# Nanobody substitutions against a Flavobacteriaceae helix-turn-helix protein

A helical tyrosine, with an aspartate about one turn away and a serine-rich loop nearby, was the landmark of this site. The target was a helix-turn-helix domain-containing protein from Flavobacteriaceae, possibly a single domain of it, and the binder was a 123-residue nanobody (VHH).

Target sequence: MSESFSLELKNKLEHLMSSEKLYLRHELRLDDIAELLDISRHHASQVINENFNLNFYDFVNAYRIEEAKAKLCSGFENSSESISDIAYQCGFNNRVSFYKAFKKITHTTPTEFMIRAA

Starting nanobody: QVQLVESGGGLVQAGGSLRLSCAASESISSLYSMGWFRQAPGPEREFVATINLRSGSTYYRNSVKGRFTISRDNAKNTVYLQMNNMKPEDTAVYYCAAERPGSSDDPDDDDYWGQGTQVTVSS

In silico complex, binder last:
């Protein structure tokens, strides 16, 4: 895959992720990305690896955690929602996956992050 | 320790309906949330639906929105999952889970799980 074509696909993928919030879809799979970009599954993995230095799982979770951080910071306290509710709203299937991804990306727990952001 | 008992699982034809029940051993008003998770053949349990027992807010997995409804009956200490227009992809063991108030960030400390009930959707 040429570098210029890979960069074009990177930009399209970033646009789709932000505009359609694909990362909030609990069932999002690499095949879905490949279909949206009209490329093979292998090439979709390659675009993600080459342009973001992440595998598909970590790529999607990076977006999900940015959404979670925004919810924790933006006065979410007007709601009685728990940290678990935030995980599910952000596309995670369980608390364990959310906690692991949050700590891997932010190097802190969701509670510590929320307290420090206050 | 809260104990959770699921019931209502079974075999259903595609397009059909089932209602799952999860009875708690204590008042659900003392719990923070309850919900349903499922495990098909594979390593992960996946989120299906939850209800925040303080606010009444409900959250659904995208693939079940419009088909499944979570509800509660505080008097019976029970949470329900009404599953309509069922698809073969919904075939799984369904687990009820609950969260207590004041839990830490450690996901291993604060969740309570039922034993699971099999749901099978035939085409």
């Amino acid at each position: 895959m040429s570098e210029s074509f890979s960069l074009e696909l990177k930009n399209k993928l970033e646009h789709l992720m932000s505009s359609e919030k694909l990362y909030l879809r609990h069932e999002l799979r690499l095949d879905d990305i490949a279909e949206l970009l009209d490329i093979s599954r292998h090439h979709a993995s390659q675009v993600i690896n080459e342009n973001f230095n992440l595998n598909f799982y970590d790529f999607v979770n990076a977006y999900r955690i940015e959404e979670a951080k925004a919810k924790l910071c933006s006065g979410f306290e007007n709601s009685s929602e728990s940290i678990s509710d935030i995980a599910y709203q952000c596309g995670f299937n369980n608390r364990v996956s959310f906690y692991k991804a949050f700590k891997k990306i932010t190097h802190t727990t969701p509670t510590e992050f929320m307290i420090r952001a206050a | 320790q809260v104990q959770l008992v699921e019931s209502g699982g079974g075999l259903v034809q595609a397009g059909g309906s089932l209602r799952l029940s999860c009875a708690a051993s204590e008042s659900i008003s003392s719990l923070y949330s309850m919900g349903w998770f499922r495990q098909a053949p594979g390593p992960e349990r996946e989120f299906v639906a939850t209800i925040n027992l303080r606010s009444g807010s409900t959250y659904y997995r995208n693939s079940v929105k419009g088909r499944f409804t979570i509800s509660r009956d505080n008097a019976k200490n029970t949470v329900y999952l009404q599953m309509n227009n069922m698809k073969p992809e919904d075939t799984a063991v369904y687990y009820c889970a609950a969260e207590r108030p004041g839990s830490s960030d450690d996901p291993d400390d604060d969740d309570y799980w039922g034993q699971g009930t099999q749901v099978t959707v035939s085409s």

All structures and binding effects here are model predictions, and none should be taken as an experimental finding. Numbering is sequential along each chain, not by an antibody scheme. Each variant was built on and compared with the best design so far, called the template.

## 1. Y32Q

The Y32Q variant's predicted affinity rose far above that of the starting design, which could not be placed reliably on the target. The new CDR1 glutamine hydrogen-bonded to the backbone of target S80 and lay against target S82. A slimmer, flexible amide plausibly suited this polar loop better than an aromatic ring. Y32Q became the template.

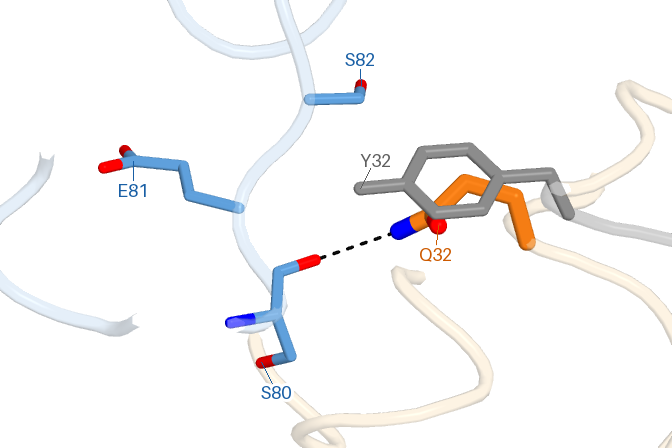
Y32Q beside target S80, E81 and S82, with the old side chain in gray, the new one in orange and target residues in blue. Here and below, any dashes link polar atoms that lie close in one sampled model; the text follows the consensus of the predictions, so the two can differ.

## 2. R54K

In the model, the R54K variant bound about as strongly as the template. The CDR2 arginine had only grazed target S80, while lysine rested against it more fully. Both are long and positively charged, and neither formed a salt bridge, so there was probably little to gain or lose. R54 stayed.

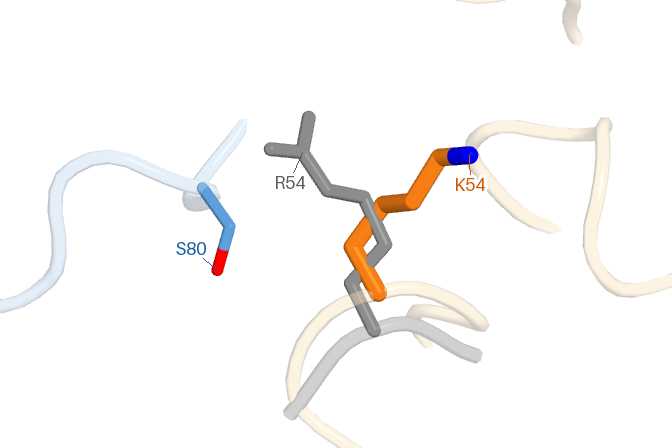
R54K next to target S80.

## 3. N52E + S55H

It seemed that N52E + S55H left predicted affinity far lower, with no dependable binding position. In CDR2, N52 had hydrogen-bonded to target D85 and the backbone of target S80, whereas S55 merely brushed S80. Glutamate lacks asparagine's donor group and would bring negative charge toward D85. That is a plausible cause, but the histidine could also have contributed. The pair was dropped.

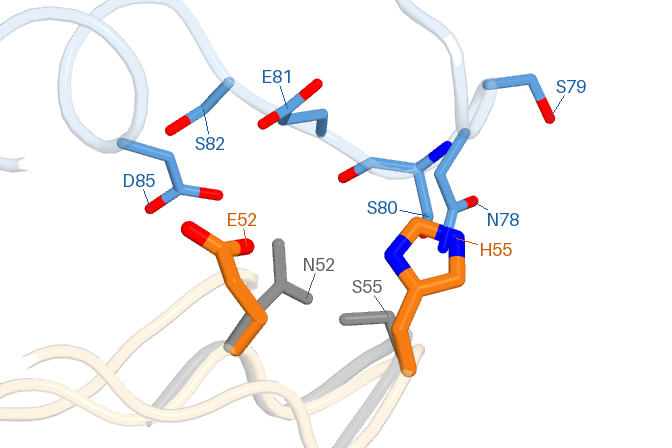
N52E + S55H laid onto the earlier design's pose, near target S80, E81, S82 and D85.

## 4. R54K + E99Y

Compared with the template, R54K + E99Y produced far looser predicted binding, and the model could not settle on a complex. Binder R54 had been a marginal contact with target S80, while binder E99, in CDR3, had hydrogen-bonded to target S84. Since R54K alone was neutral, the evidence pointed to E99Y. The ring may have crowded a spot suited to a carboxylate. Neither substitution was kept.

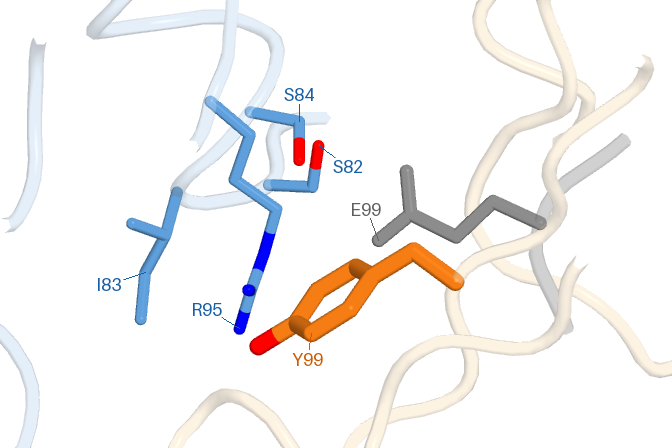
E99Y near target S82, I83, S84 and R95.

## 5. D105G

The D105G variant's computed affinity stayed about level with the template's. This CDR3 aspartate had leaned on target Y99, T109 and T111 and hydrogen-bonded to both threonines, including the T111 backbone. Glycine made only glancing contact with target R95 and Y99. The contacts did not explain why so much could be lost at so little cost. D105 remained.

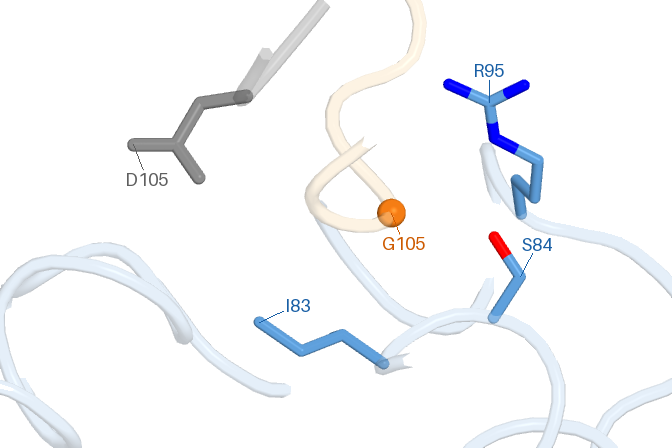
D105G with the old binder laid onto the new pose, near target I83, S84 and R95.

## 6. D106Y

The D106Y variant was predicted to bind roughly as well as the template. The CDR3 aspartate had skimmed target R95 and Y99, and tyrosine found no lasting partner. The position presumably lay too far out for a ring to help, and the template was unchanged.

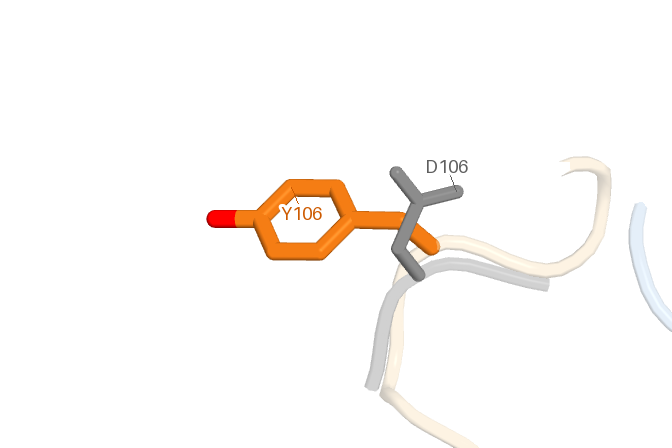
D106Y, with no target residue close enough to be drawn.

## 7. Y59R + S104F

Y59R + S104F appeared to leave modelled affinity lower. In CDR2, Y59 had covered target D85 and Q89. Arginine kept the Q89 contact and formed a salt bridge with target E81. In CDR3, S104 had hardly reached target Y99, whereas phenylalanine met target I83 and made a backbone hydrogen bond to Y99. Framework R45 also gained a backbone hydrogen bond to target N94.

These additions did not account for the decline, and neither substitution could be singled out. Both were discarded.

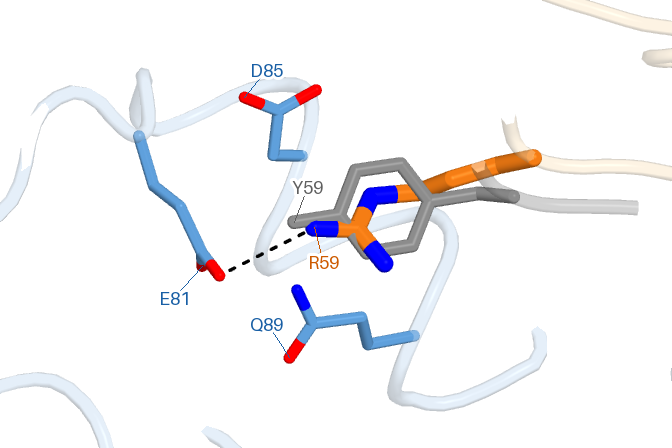
Y59R among target E81, D85 and Q89.

## 8. Y59M

Y59M gave predicted binding equivalent to the template's. Methionine traded the tyrosine's contact with target D85 for one with target Y88 and still touched Q89, while binder N62 gained a hydrogen bond to the backbone of target H26. A flexible nonpolar chain apparently covered this helix about as well as a ring. Y59 was retained.

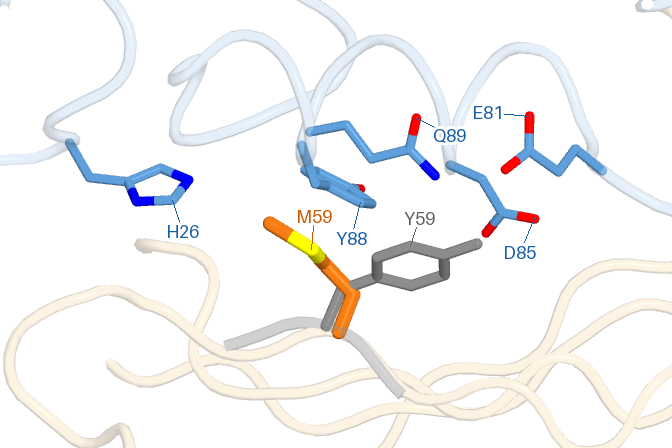
Y59M with target H26, E81, D85, Y88 and Q89.

## 9. T50R + D110E

The T50R + D110E variant's predicted affinity rose above the template's. In CDR2, T50 had sat against target Y88. Arginine preserved that contact and added a salt bridge to target D85. In CDR3, D110 had lacked a steady partner, but the longer glutamate hydrogen-bonded to Y88.

Binder S33 gained a hydrogen bond to D85, and binder E99 switched from target S84 to S82, coming close to the like charge of D85. Either substitution, or both, could have supplied the gain through added reach and polar pairing. Both entered the template.

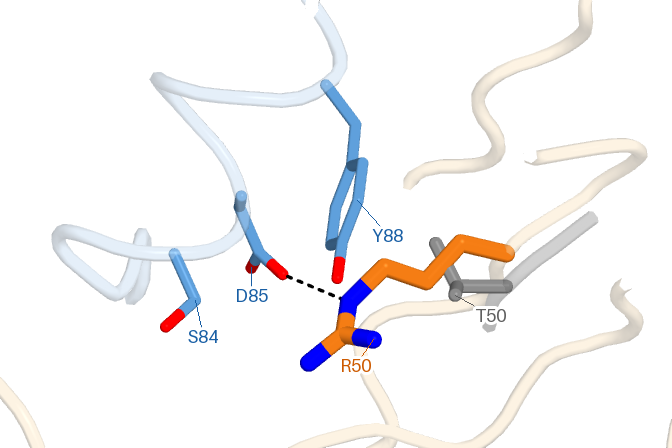
T50R beside target S84, D85 and Y88.

## 10. D111L

As modelled, the D111L variant bound about as strongly as the new template. Aspartate and leucine alike only brushed target R95, suggesting that this CDR3 charge was dispensable.

Elsewhere, binder R50 gained a hydrogen bond to target S82 and contact with S84. Binder E99 returned from S82 to S84, away from target D85, and binder S33 lost its bond to D85. These shifts may have offset one another. D111 stayed.

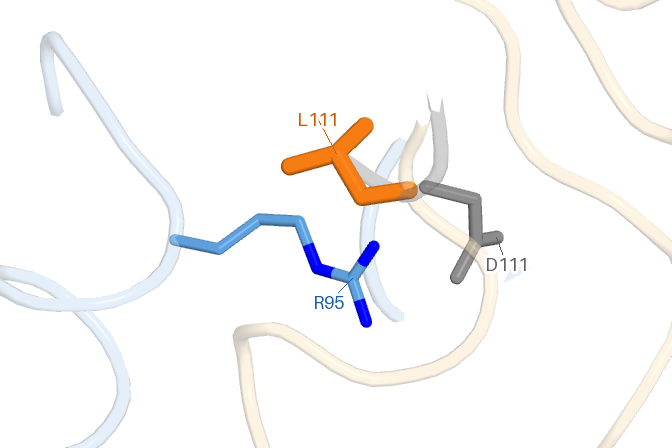
D111L near target R95.

## 11. S103A

S103A seemed to leave computed affinity where it was. The CDR3 serine had been in faint contact with target R95, and alanine was just as lightly engaged with target I83 and T111. The hydroxyl apparently contributed little, and the template stood.

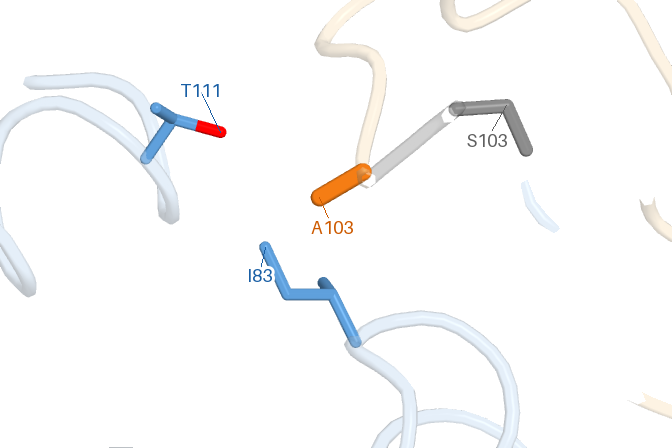
S103A with the old binder laid onto the new pose, near target I83 and T111.

## 12. S103G

Against the template, S103G produced much the same predicted binding. Glycine gave up the light touch on target R95 and made no persistent contact of its own. Even removing the side chain seemed to cost nothing, as expected at an interface edge. S103 was kept.

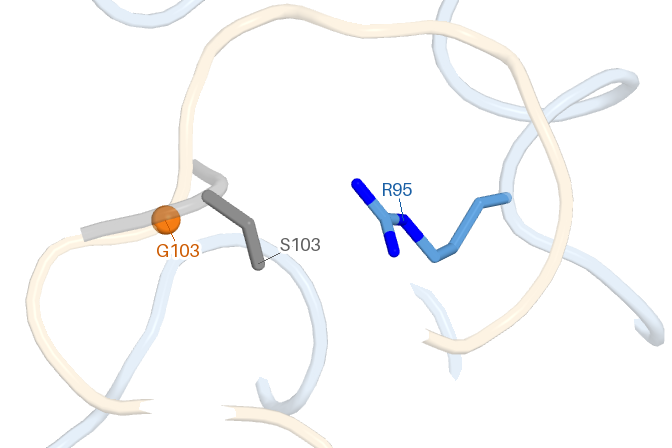
S103G near target R95.

## 13. Y59F + S103I

The Y59F + S103I variant's modelled affinity held about level with the template's. Phenylalanine lost the hydrogen bond that Y59 now made to target E81 but still covered D85 and Q89. Isoleucine exchanged the serine's slight contact with target R95 for equally slight ones with F76, I83 and T111. Binder E99 regained its bond to target S84.

Barring compensation between the two substitutions, the tyrosine's hydroxyl looked optional. The pair was not adopted.

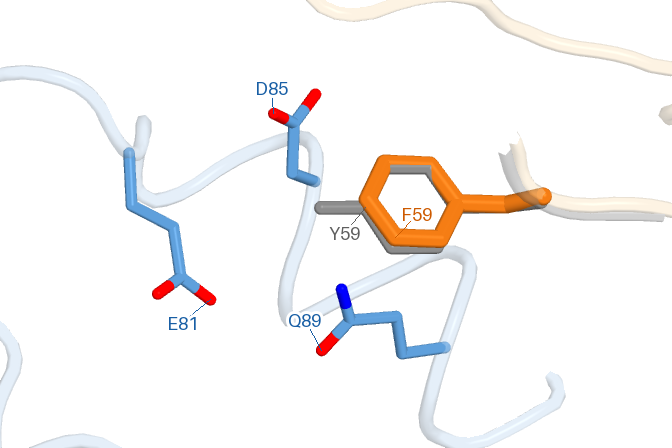
Y59F beside target E81, D85 and Q89.

## 14. N52F

The N52F variant was predicted to bind far less strongly than the template, and its placement became unreliable. Phenylalanine could supply neither of the asparagine's hydrogen bonds, to target D85 and the S80 backbone, and its bulk may have been hard to accommodate. Together with the result for N52E + S55H, this suggested a need for a compact, neutral donor. N52 stayed.

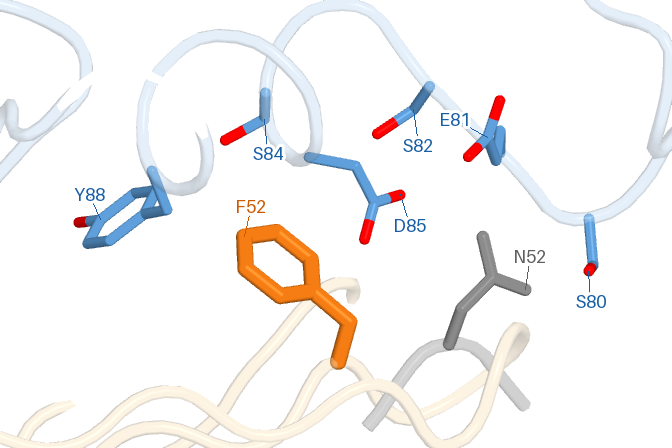
N52F among target S80, E81, S82, S84, D85 and Y88.

## 15. D111W

D111W appeared to leave predicted affinity far lower. Tryptophan pressed against target R95, which aspartate had only grazed, but binder E110 lost its hydrogen bond to target Y88 and binder S33 lost its bond to D85. New bonds from binder R50, N62 and E99 to target S82, H26 and S84, respectively, did not make up for the change.

Because leucine had been tolerated, bulk was a likelier cause than lost charge, with the large ring perhaps displacing neighboring E110. The variant was set aside.

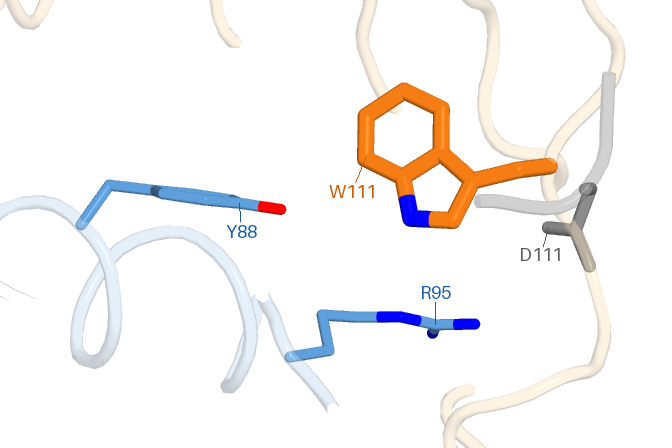
D111W near target Y88 and R95.

## 16. S33A

Relative to the template, S33A produced tighter predicted binding. The CDR1 serine had hydrogen-bonded to target D85, while alanine had no steady target contact. However, binder R50 now lay against target S84 and D85 and hydrogen-bonded to S82, and binder E99 no longer sat near the negative charge of D85.

Removing the hydroxyl may have let the arginine settle more closely around D85. That remains tentative, since several of these shifts also accompanied D111L without benefit. S33A joined the template.

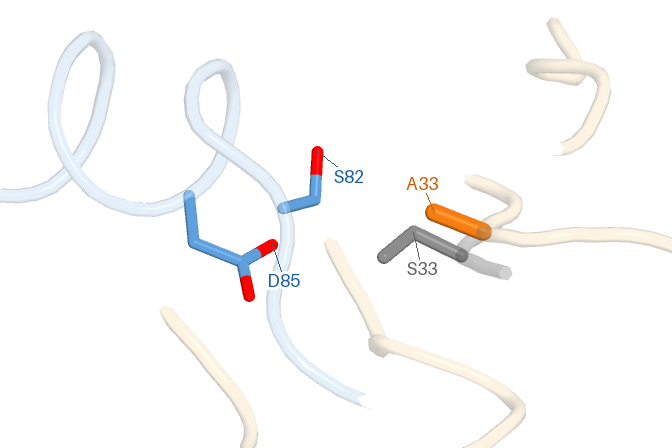
S33A near target S82 and D85.

## 17. R50I

The R50I variant's computed affinity sank far below the template's. Isoleucine kept the contact with target Y88 but lost the D85 salt bridge, the S82 hydrogen bond and the packing against S84 and D85.

The framework contacts shifted too. Binder F37 moved from target Y88 to N94, binder R61 moved from target H26 to E27, and binder F47 lost its backbone bond to target N93. Binder Y59 picked up Y88. Like the original threonine, isoleucine lacked the length and charge to pair with D85, which probably explained much of the drop. R50 was retained.

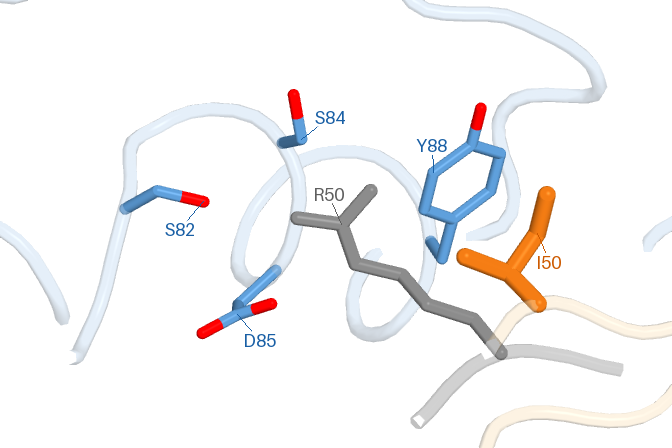
R50I beside target S82, S84, D85 and Y88.

## The final design

The best design overall carried Y32Q + S33A + T50R + D110E. It had a confidently modelled interface and was predicted to bind far better than the starting nanobody.

Final sequence: QVQLVESGGGLVQAGGSLRLSCAASESISSLQAMGWFRQAPGPEREFVARINLRSGSTYYRNSVKGRFTISRDNAKNTVYLQMNNMKPEDTAVYYCAAERPGSSDDPDDEDYWGQGTQVTVSS

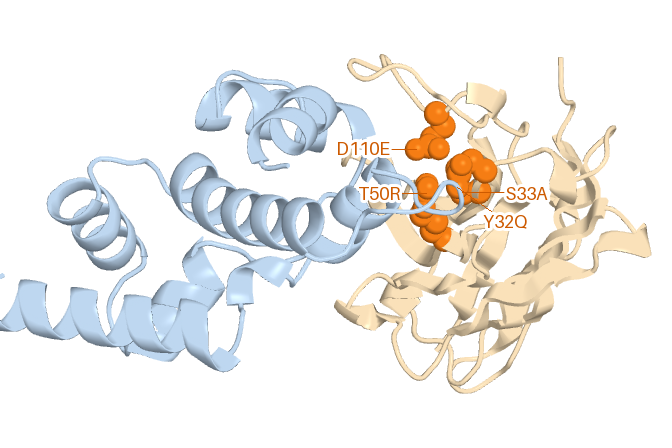
The final complex, with the target in pale blue, the binder in pale orange and side chains that differ from the start as orange spheres.

## What this target wants

The predictions favored a polar network around target S80 to D85. On the binder, that meant a flexible amide at 32 for the S80 backbone, a compact amide at 52 for that backbone and D85, and a long, positive arginine at 50 to pair with D85. Alanine was preferred to serine at 33, even at the price of a hydrogen bond.

Target R95 was met by acidic CDR3 residues. In the final model, binder E99, E110 and D111 all formed salt bridges with it, with E99 also bonding to target S82 and S84, and E110 to Y88. The benefit of E110 was never tested apart from R50, and the charge at 111 appeared optional. Framework F37 and F47 supplied aromatic cover for target Y88, while binder R61 and N62 reached target H26, though none of these four was varied.

Binder positions 54, 103, 105 and 106 tolerated the replacements tried, and 59 accepted methionine or phenylalanine. The predictions argued against large rings at 52, 99 and 111, a short hydrophobic side chain at 50 and, less certainly, an acid at 52.